Scientist: The target is a DUF3107 family protein from the Terrabacteria group, possibly a single domain of it: MSKPVNVRVGMASAREMELKVDDGDKLATDFEKAVADGQPLLWITDSKGHRHGLVVSKVAFLEIENDEERTGIGFSPS

The starting binder is a nanobody, numbered sequentially along its chain: EVQLVESGGGLVEAGGSLRLSCVASGLSLSRYSLAWFRQVPGQEREFVSHITQALNITYYADSVKGRFTISRDNAKNAMYLQMNELKPDDTAVYYCAASRRYLVEPYNTEEYDFWGQGTQVTVSS

This is the structural model for those sequences.
């Protein structure tokens, strides 16, 4: 089981919130799909099982922590 | 050390095509949203194209829409810009850029964390 990752959500109001999630790649996919499909609300379950309703139109950015940035060829999580 | 290196620029006649490449080292492009910007001397960097990190959703400036295609190849840790139907107005230095964020508005240079050195594209009439 991979460790939870931090996610920063920047709001259009310039406020930020931080969550820990079990699967950051899934969150990125789910959020981009919500934007593309025009979904007004995306429910996110954090690593403690708490549910957060994210109002998609009020998000300015999504940043998923990646502590293992390296070259693409040699890239591999340890 | 993070590096983005552009290549594929050059001199081309109007109506011609070029394919720009951006190869990364020190980071995995698969975790980044990516963009191309361009700059004419004396002007600010102008947004050209953007591709999102998860679903590869693409965005284009109106001036290049239908002529340019952004793509990425995560296996090669590279991003590309296919430029067709080139015009003299496309003459500029082209920069690749990467952001660790999904950006609702990808147009602002301030949102990009890493930049290449640029490659010159010159379109003769």
């Amino acid at each position: 089981m991979s460790k939870p990752v931090n996610v920063r959500v920047g709001m259009a109001s310039a406020r930020e919130m931080e969550l820990k999630v079990d699967d950051g790649d899934k969150l990125a996919t789910d959020f981009e799909k919500a934007v593309a499909d025009g979904q007004p609300l995306l429910w996110i379950t954090d690593s403690k099982g708490h549910r957060h309703g994210l109002v998609v139109s009020k998000v300015a950015f999504l940043e998923i922590e990646n502590d293992e940035e390296r070259t693409g060829i040699g890239f591999s999580p340890s | 050390e993070v590096q983005l290196v552009e290549s594929g620029g050059g001199l081309v006649e109007a109506g011609g095509s070029l394919r720009l490449s951006c190869v990364a080292s020190g980071l995995s492009l698969s975790r980044y949203s990516l963009a191309w910007f361009r700059q004419v001397p004396g002007q600010e960097r102008e947004f050209v194209s953007h591709i999102t990190q998860a679903l590869n959703i693409t965005y284009y400036a109106d001036s290049v829409k239908g002529r340019f295609t952004i793509s990425r190849d995560n296996a090669k840790n590279a991003m590309y810009l296919q430029m067709n139907e080139l015009k003299p107005d496309d003459t500029a230095v082209y920069y690749c850029a990467a952001s660790r964020r999904y950006l609702v508005e990808p147009y602002n240079t301030e949102e990009y964390d890493f930049w290449g050195q640029g490659t010159q594209v010159t379109v003769s009439s």

How does it sit?

Colleague: Every structure and binding verdict here comes from computation, not measurement. The binder's CDR2 lies against a target helix, where residues 52 to 55 all hydrogen-bond to E32. In CDR3, Y102 and V104 pair backbone to backbone with the target's L62 and A60, while R101 forms a salt bridge with E63. In CDR1, R31 bridges to the target's D25.

Scientist: Are R101S and L103G, both in CDR3, harmful or helpful to the complex?

Colleague: Very harmful, the prediction says. R101 lay against the target's F61 and paired with E63, while L103 only grazed A60 and F61. The variant has no reliable placement. Shrinking both side chains may remove support and loosen the loop.

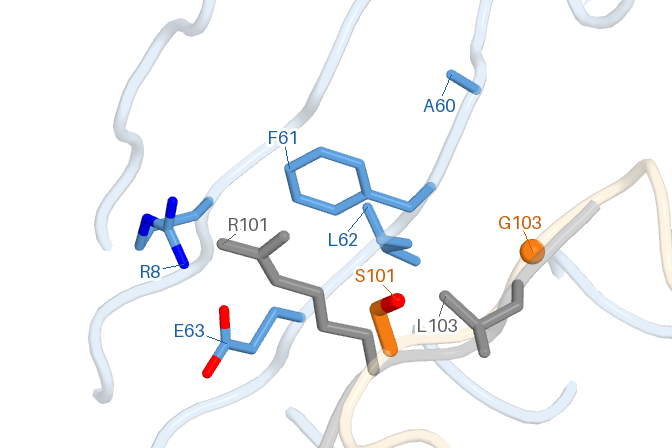
R101S and L103G near the target's A60, F61 and E63, with old side chains gray, new ones orange and target residues blue. Dashes in these pictures mark polar contacts in a single prediction; the description keeps to bonds found in a majority of the models.

Scientist: Do L27I in CDR1 and L55S in CDR2 reduce the binder's hold?

Colleague: Yes, the predicted hold is reduced. L27 hardly met the target, but L55 rested on its E32 and K33. Serine probably covers their carbon stems less well, though the new pose is too uncertain to tell.

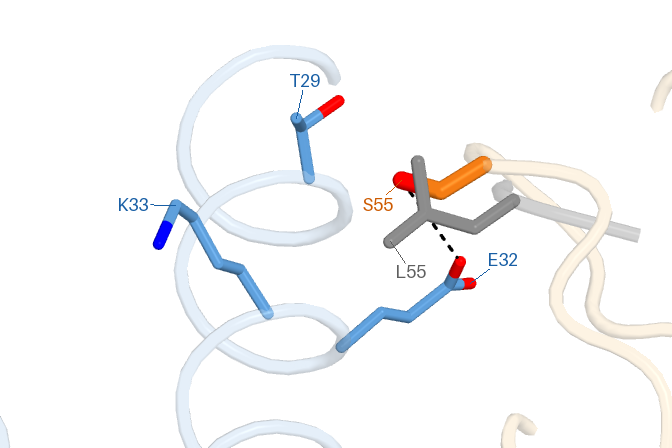
L55S beside the target's T29, E32 and K33.

Scientist: After Y32R in CDR1 and A54L in CDR2, does it bind more or less avidly?

Colleague: Less avidly, in the model. Y32's hydrogen bond to the target's E69 disappears. L54 leans on D25 and T29, where alanine met A28 and E32, and the binder's Q53 loses its backbone bond to E32. New packing by I57 and V104 apparently fails to compensate.

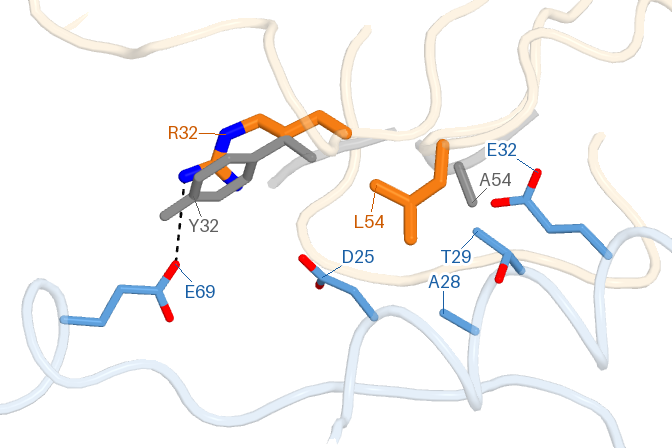
A54L and Y32R with the target's D25, T29, E32 and E69.

Scientist: Could T52D in CDR2 and Y102Q in CDR3 boost binding?

Colleague: No, they are expected to reduce it sharply. T52 hydrogen-bonded to the target's E32, and Y102 nestled against F31, E32 and V35. No trustworthy pose emerges. Aspartate could repel E32, and glutamine may be too polar for that patch.

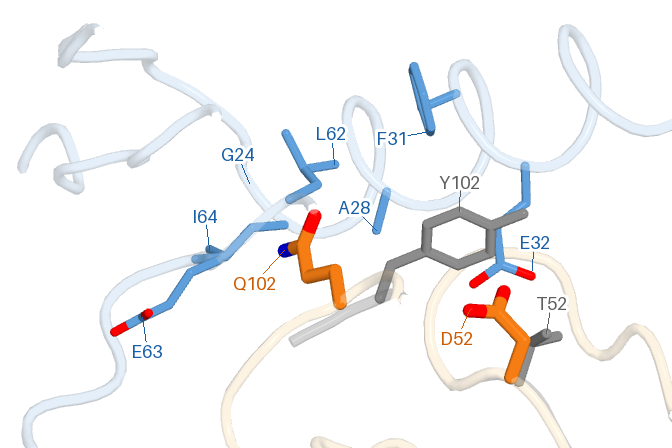
Y102Q and T52D, laid onto the earlier pose, near the target's F31, E32 and L62.

Scientist: Does the variant with Q53R and I57L, both in CDR2, bind more tightly than the starting design?

Colleague: Yes, more tightly by prediction. R53 keeps the backbone bond to the target's E32, adds a salt bridge with D25 and lies against A28. L57 settles onto E32 and A36, which isoleucine only brushed. Either could contribute, and both carry forward in the current lead.

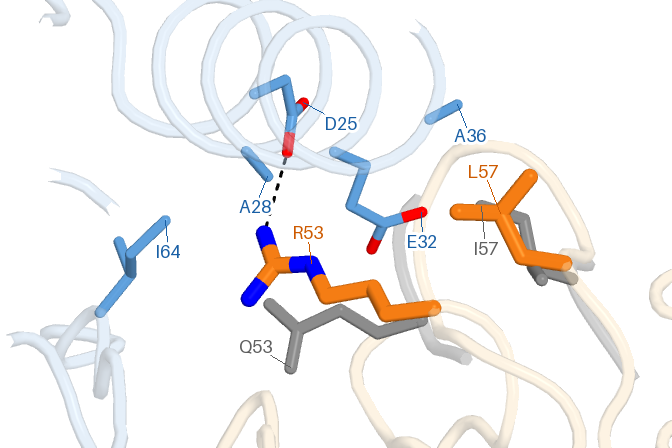
Q53R and I57L with the target's D25, A28, E32 and A36.

Scientist: Suppose someone swapped in Y102H and L103V. Would that be an upgrade?

Colleague: No, a predicted downgrade. H102 retains the backbone pairing with the target's L62 and still meets F31 and E32, but no longer V35. V103 stays as peripheral as leucine was. Histidine's more polar ring may suit this greasy surface less.

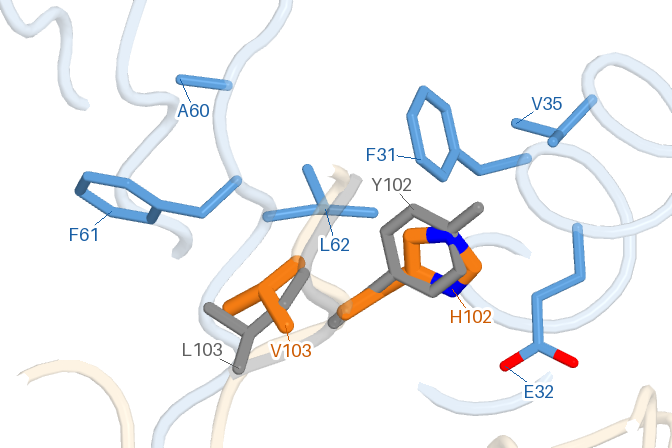
Y102H and L103V near the target's F31, V35, A60 and L62.

Scientist: Are A54K and Y102R harmful or helpful?

Colleague: Severely harmful, as modelled. A54 sat close against the target's A28, T29 and E32, and Y102 covered F31. With long, charged side chains in both places, the binder finds no convincing position. Crowding or buried charge could be responsible.

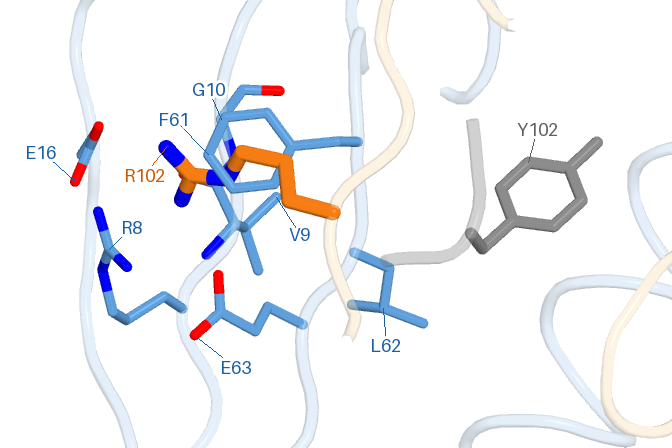
Y102R, laid onto the earlier pose, near the target's R8, F61, L62 and E63.

Scientist: Do A54S and V104I weaken the hold?

Colleague: Yes, the computed hold weakens. S54 keeps the backbone bond to the target's E32 but stops packing against it. I104 meets A60 just as valine did. Such small contact changes don't clearly explain the result.

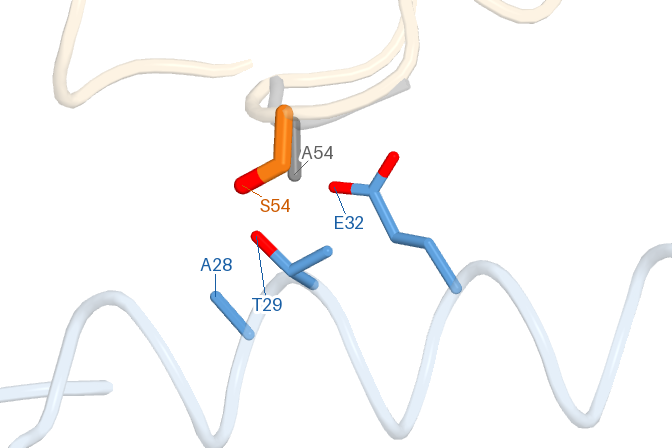
A54S beside the target's A28, T29 and E32.

Scientist: After L55I and Y102K, is binding more or less avid?

Colleague: Far less avid, according to the prediction. Leucine covered the target's E32 and K33, and tyrosine covered F31 and V35, but the variant cannot be placed with confidence. Lysine brings charge to a hydrophobic patch, and isoleucine's branch near the backbone might also disturb CDR2.

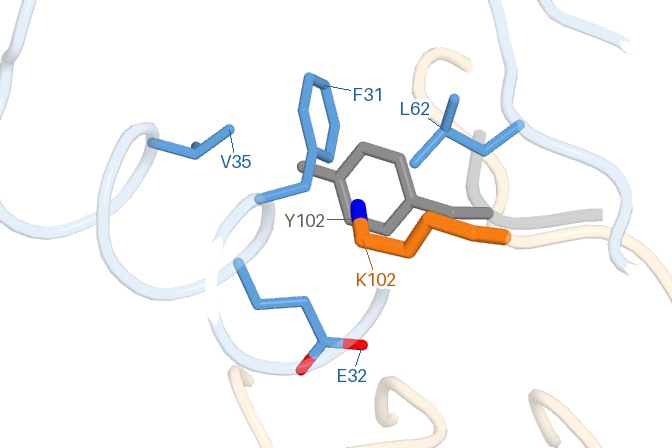
Y102K near the target's F31, E32, V35 and L62.

Scientist: Could R53Y and V104Y strengthen binding?

Colleague: No, predicted binding falls. Y53 offers the target's D25 a hydrogen bond in place of a salt bridge, and Y104 gains nothing beyond valine's contacts with A60. The current lead's bridge from R100 to the target's E69 also goes. Weaker charge pairing is a plausible cause.

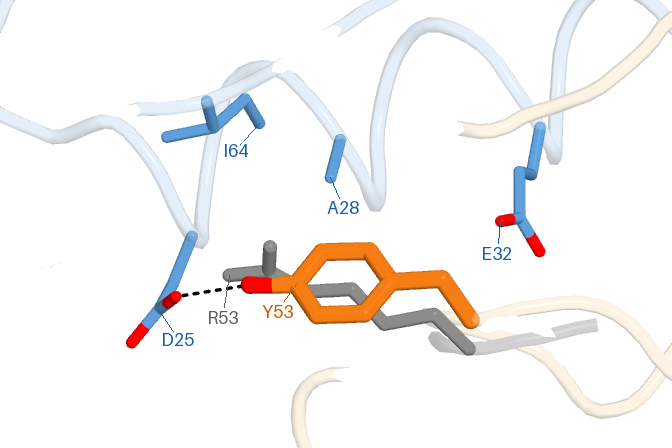
R53Y with the target's D25, A28 and E32.

Scientist: Does the R31Y and Y102R variant bind more tightly than the current lead?

Colleague: No, it is modelled as much weaker, without a dependable pose. Tyrosine cannot reproduce R31's salt bridge with the target's D25, and arginine again puts charge where Y102 met F31 and V35. Either could be costly.

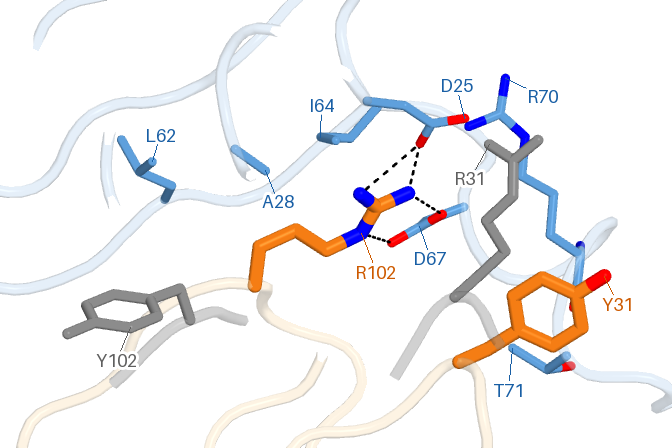
Y102R and R31Y near the target's D25, A28, L62 and I64.

Scientist: Suppose L55D and Y102F went in. Is that an upgrade?

Colleague: No, a downgrade in the prediction. F102 preserves tyrosine's contacts. D55 loses leucine's packing and backbone bond, and only skims the target's E32, perhaps repelled by it. The binder's T52 and N56 gain contacts with E32, while A54 stops packing there.

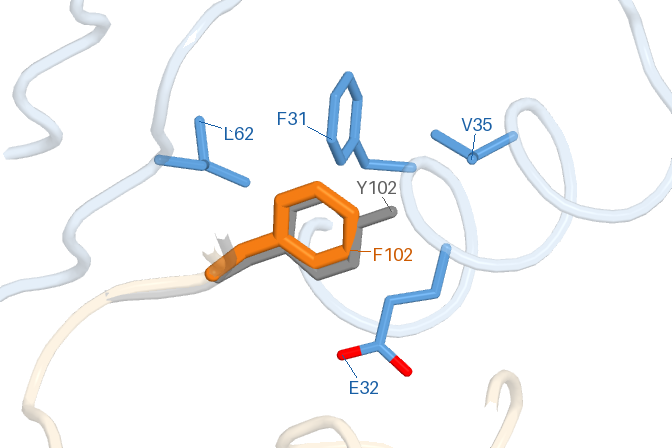
Y102F beside the target's F31, E32, V35 and L62.

Scientist: Are G26M in CDR1 and R101V harmful or helpful?

Colleague: Harmful, the model suggests. Glycine had no lasting contact, and M26 merely brushes the target's G74 and F75. V101 still rests on F61 and E63 but has no salt bridge. Escaping the target's like-charged R8 apparently doesn't make up for that.

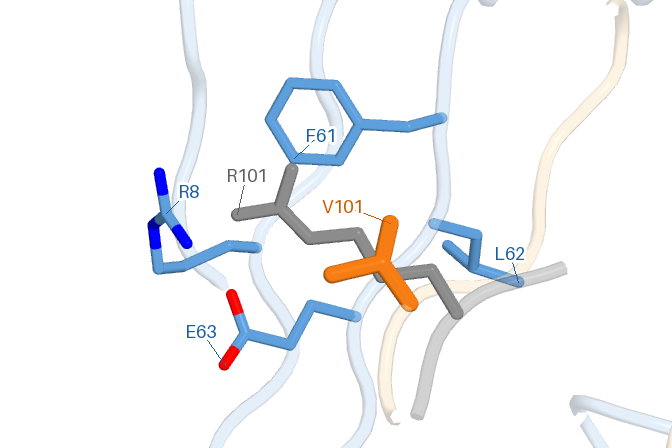
R101V near the target's R8, F61 and E63.

Scientist: Do R101L and Y102F loosen the hold?

Colleague: Yes, the expected hold is looser. F102 again matches tyrosine's contacts, and L101, like valine, keeps the packing but forfeits the bridge to the target's E63. Together these variants suggest that the charge matters.

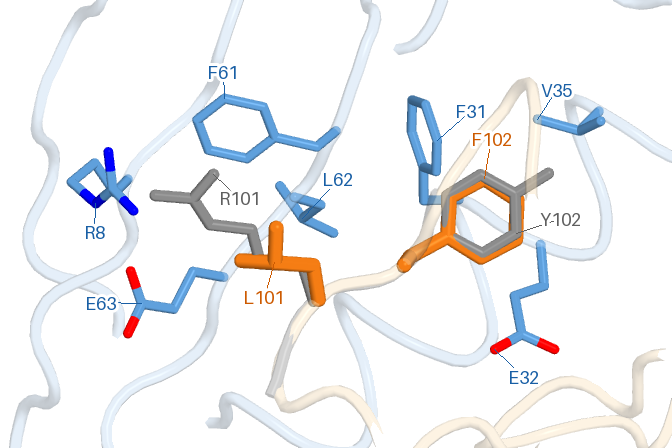
Y102F and R101L with the target's R8, F31, F61 and E63.

Scientist: After R53E and Y102F, does it bind more or less avidly?

Colleague: Less avidly, it is predicted. F102's contacts are unchanged, but E53 keeps only the backbone bond to the target's E32, losing D25 and A28. The binder's R100 also lets go of E69. A negative charge probably fits poorly beside D25.

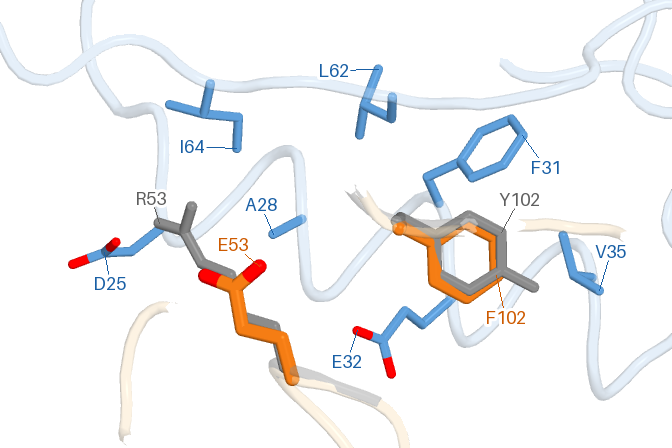
Y102F and R53E with the target's D25, A28, F31 and E32.

Scientist: Could R53K and V104R boost binding?

Colleague: No, modelled binding drops steeply, and the pose becomes unreliable. Lysine keeps the charge that paired with the target's D25, though with a shorter reach. Arginine is long and charged where valine sat against A60. That looks the harsher substitution, but neither appears alone.

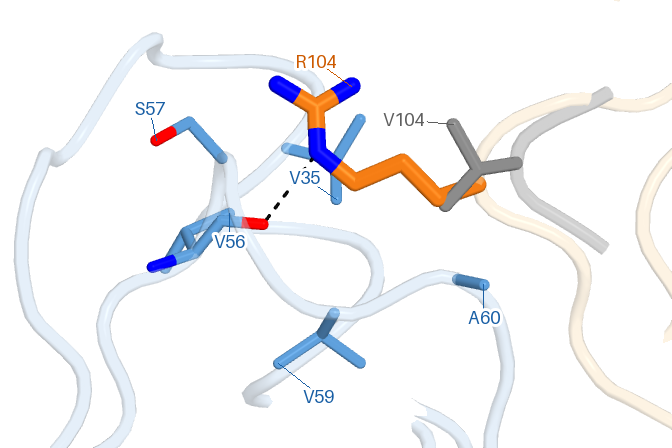
V104R near the target's V35, V59 and A60.

Scientist: Does the variant with T58A in CDR2 and Y102I bind more tightly than the current lead?

Colleague: Yes, far more tightly in the prediction, so both carry forward. I102 keeps the target's F31, E32 and L62, and trades V35 for A28. The binder's V104 now reaches F31 and T52 packs against E32, though A54 stops packing on E32 and L57 leaves A36. A compact hydrophobic residue may let the loops seat better. Position 58 has no steady contact either way, but an indirect effect remains possible.

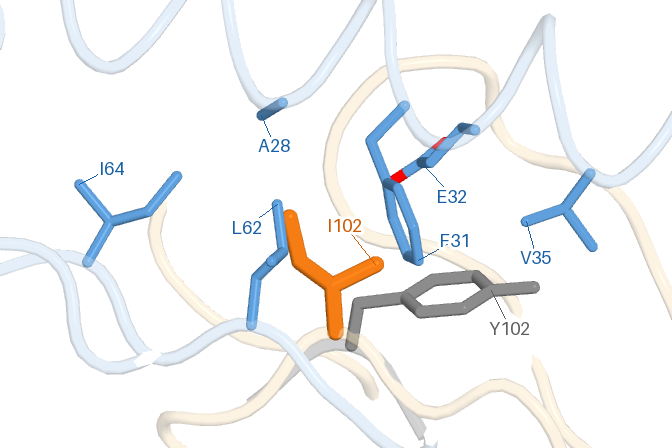
Y102I with the target's A28, F31, E32 and L62.

Scientist: Which design is best overall?

Colleague: That last variant, carrying Q53R, I57L, T58A and Y102I. It has a confident modelled interface and is predicted to bind far better than the start: EVQLVESGGGLVEAGGSLRLSCVASGLSLSRYSLAWFRQVPGQEREFVSHITRALNLAYYADSVKGRFTISRDNAKNAMYLQMNELKPDDTAVYYCAASRRILVEPYNTEEYDFWGQGTQVTVSS

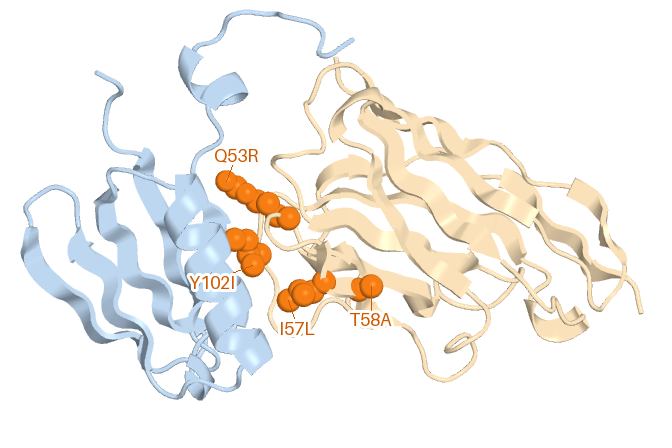
The final complex, with the target pale blue, the binder pale orange and side chains that differ from the start as orange spheres.

Scientist: What does this target want from a binder?

Colleague: The predictions favor arginines facing its acidic residues: the binder's R31 and R53 at D25, R101 at E63 and R100 at E69. They favor CDR2 hydrogen bonds around the target's E32, with threonine at 52, a small alanine at 54 and leucine at 55. In CDR3, they favor backbone pairing with the target's L62 and A60, and compact hydrophobic side chains, I102 and V104, against its F31.

They disfavor acids at binder positions 52, 53 and 55, polar or charged residues at 102, larger residues at 54 and 104, and losing the charge at 101. Since the substitutions all come in pairs, each single preference remains an inference.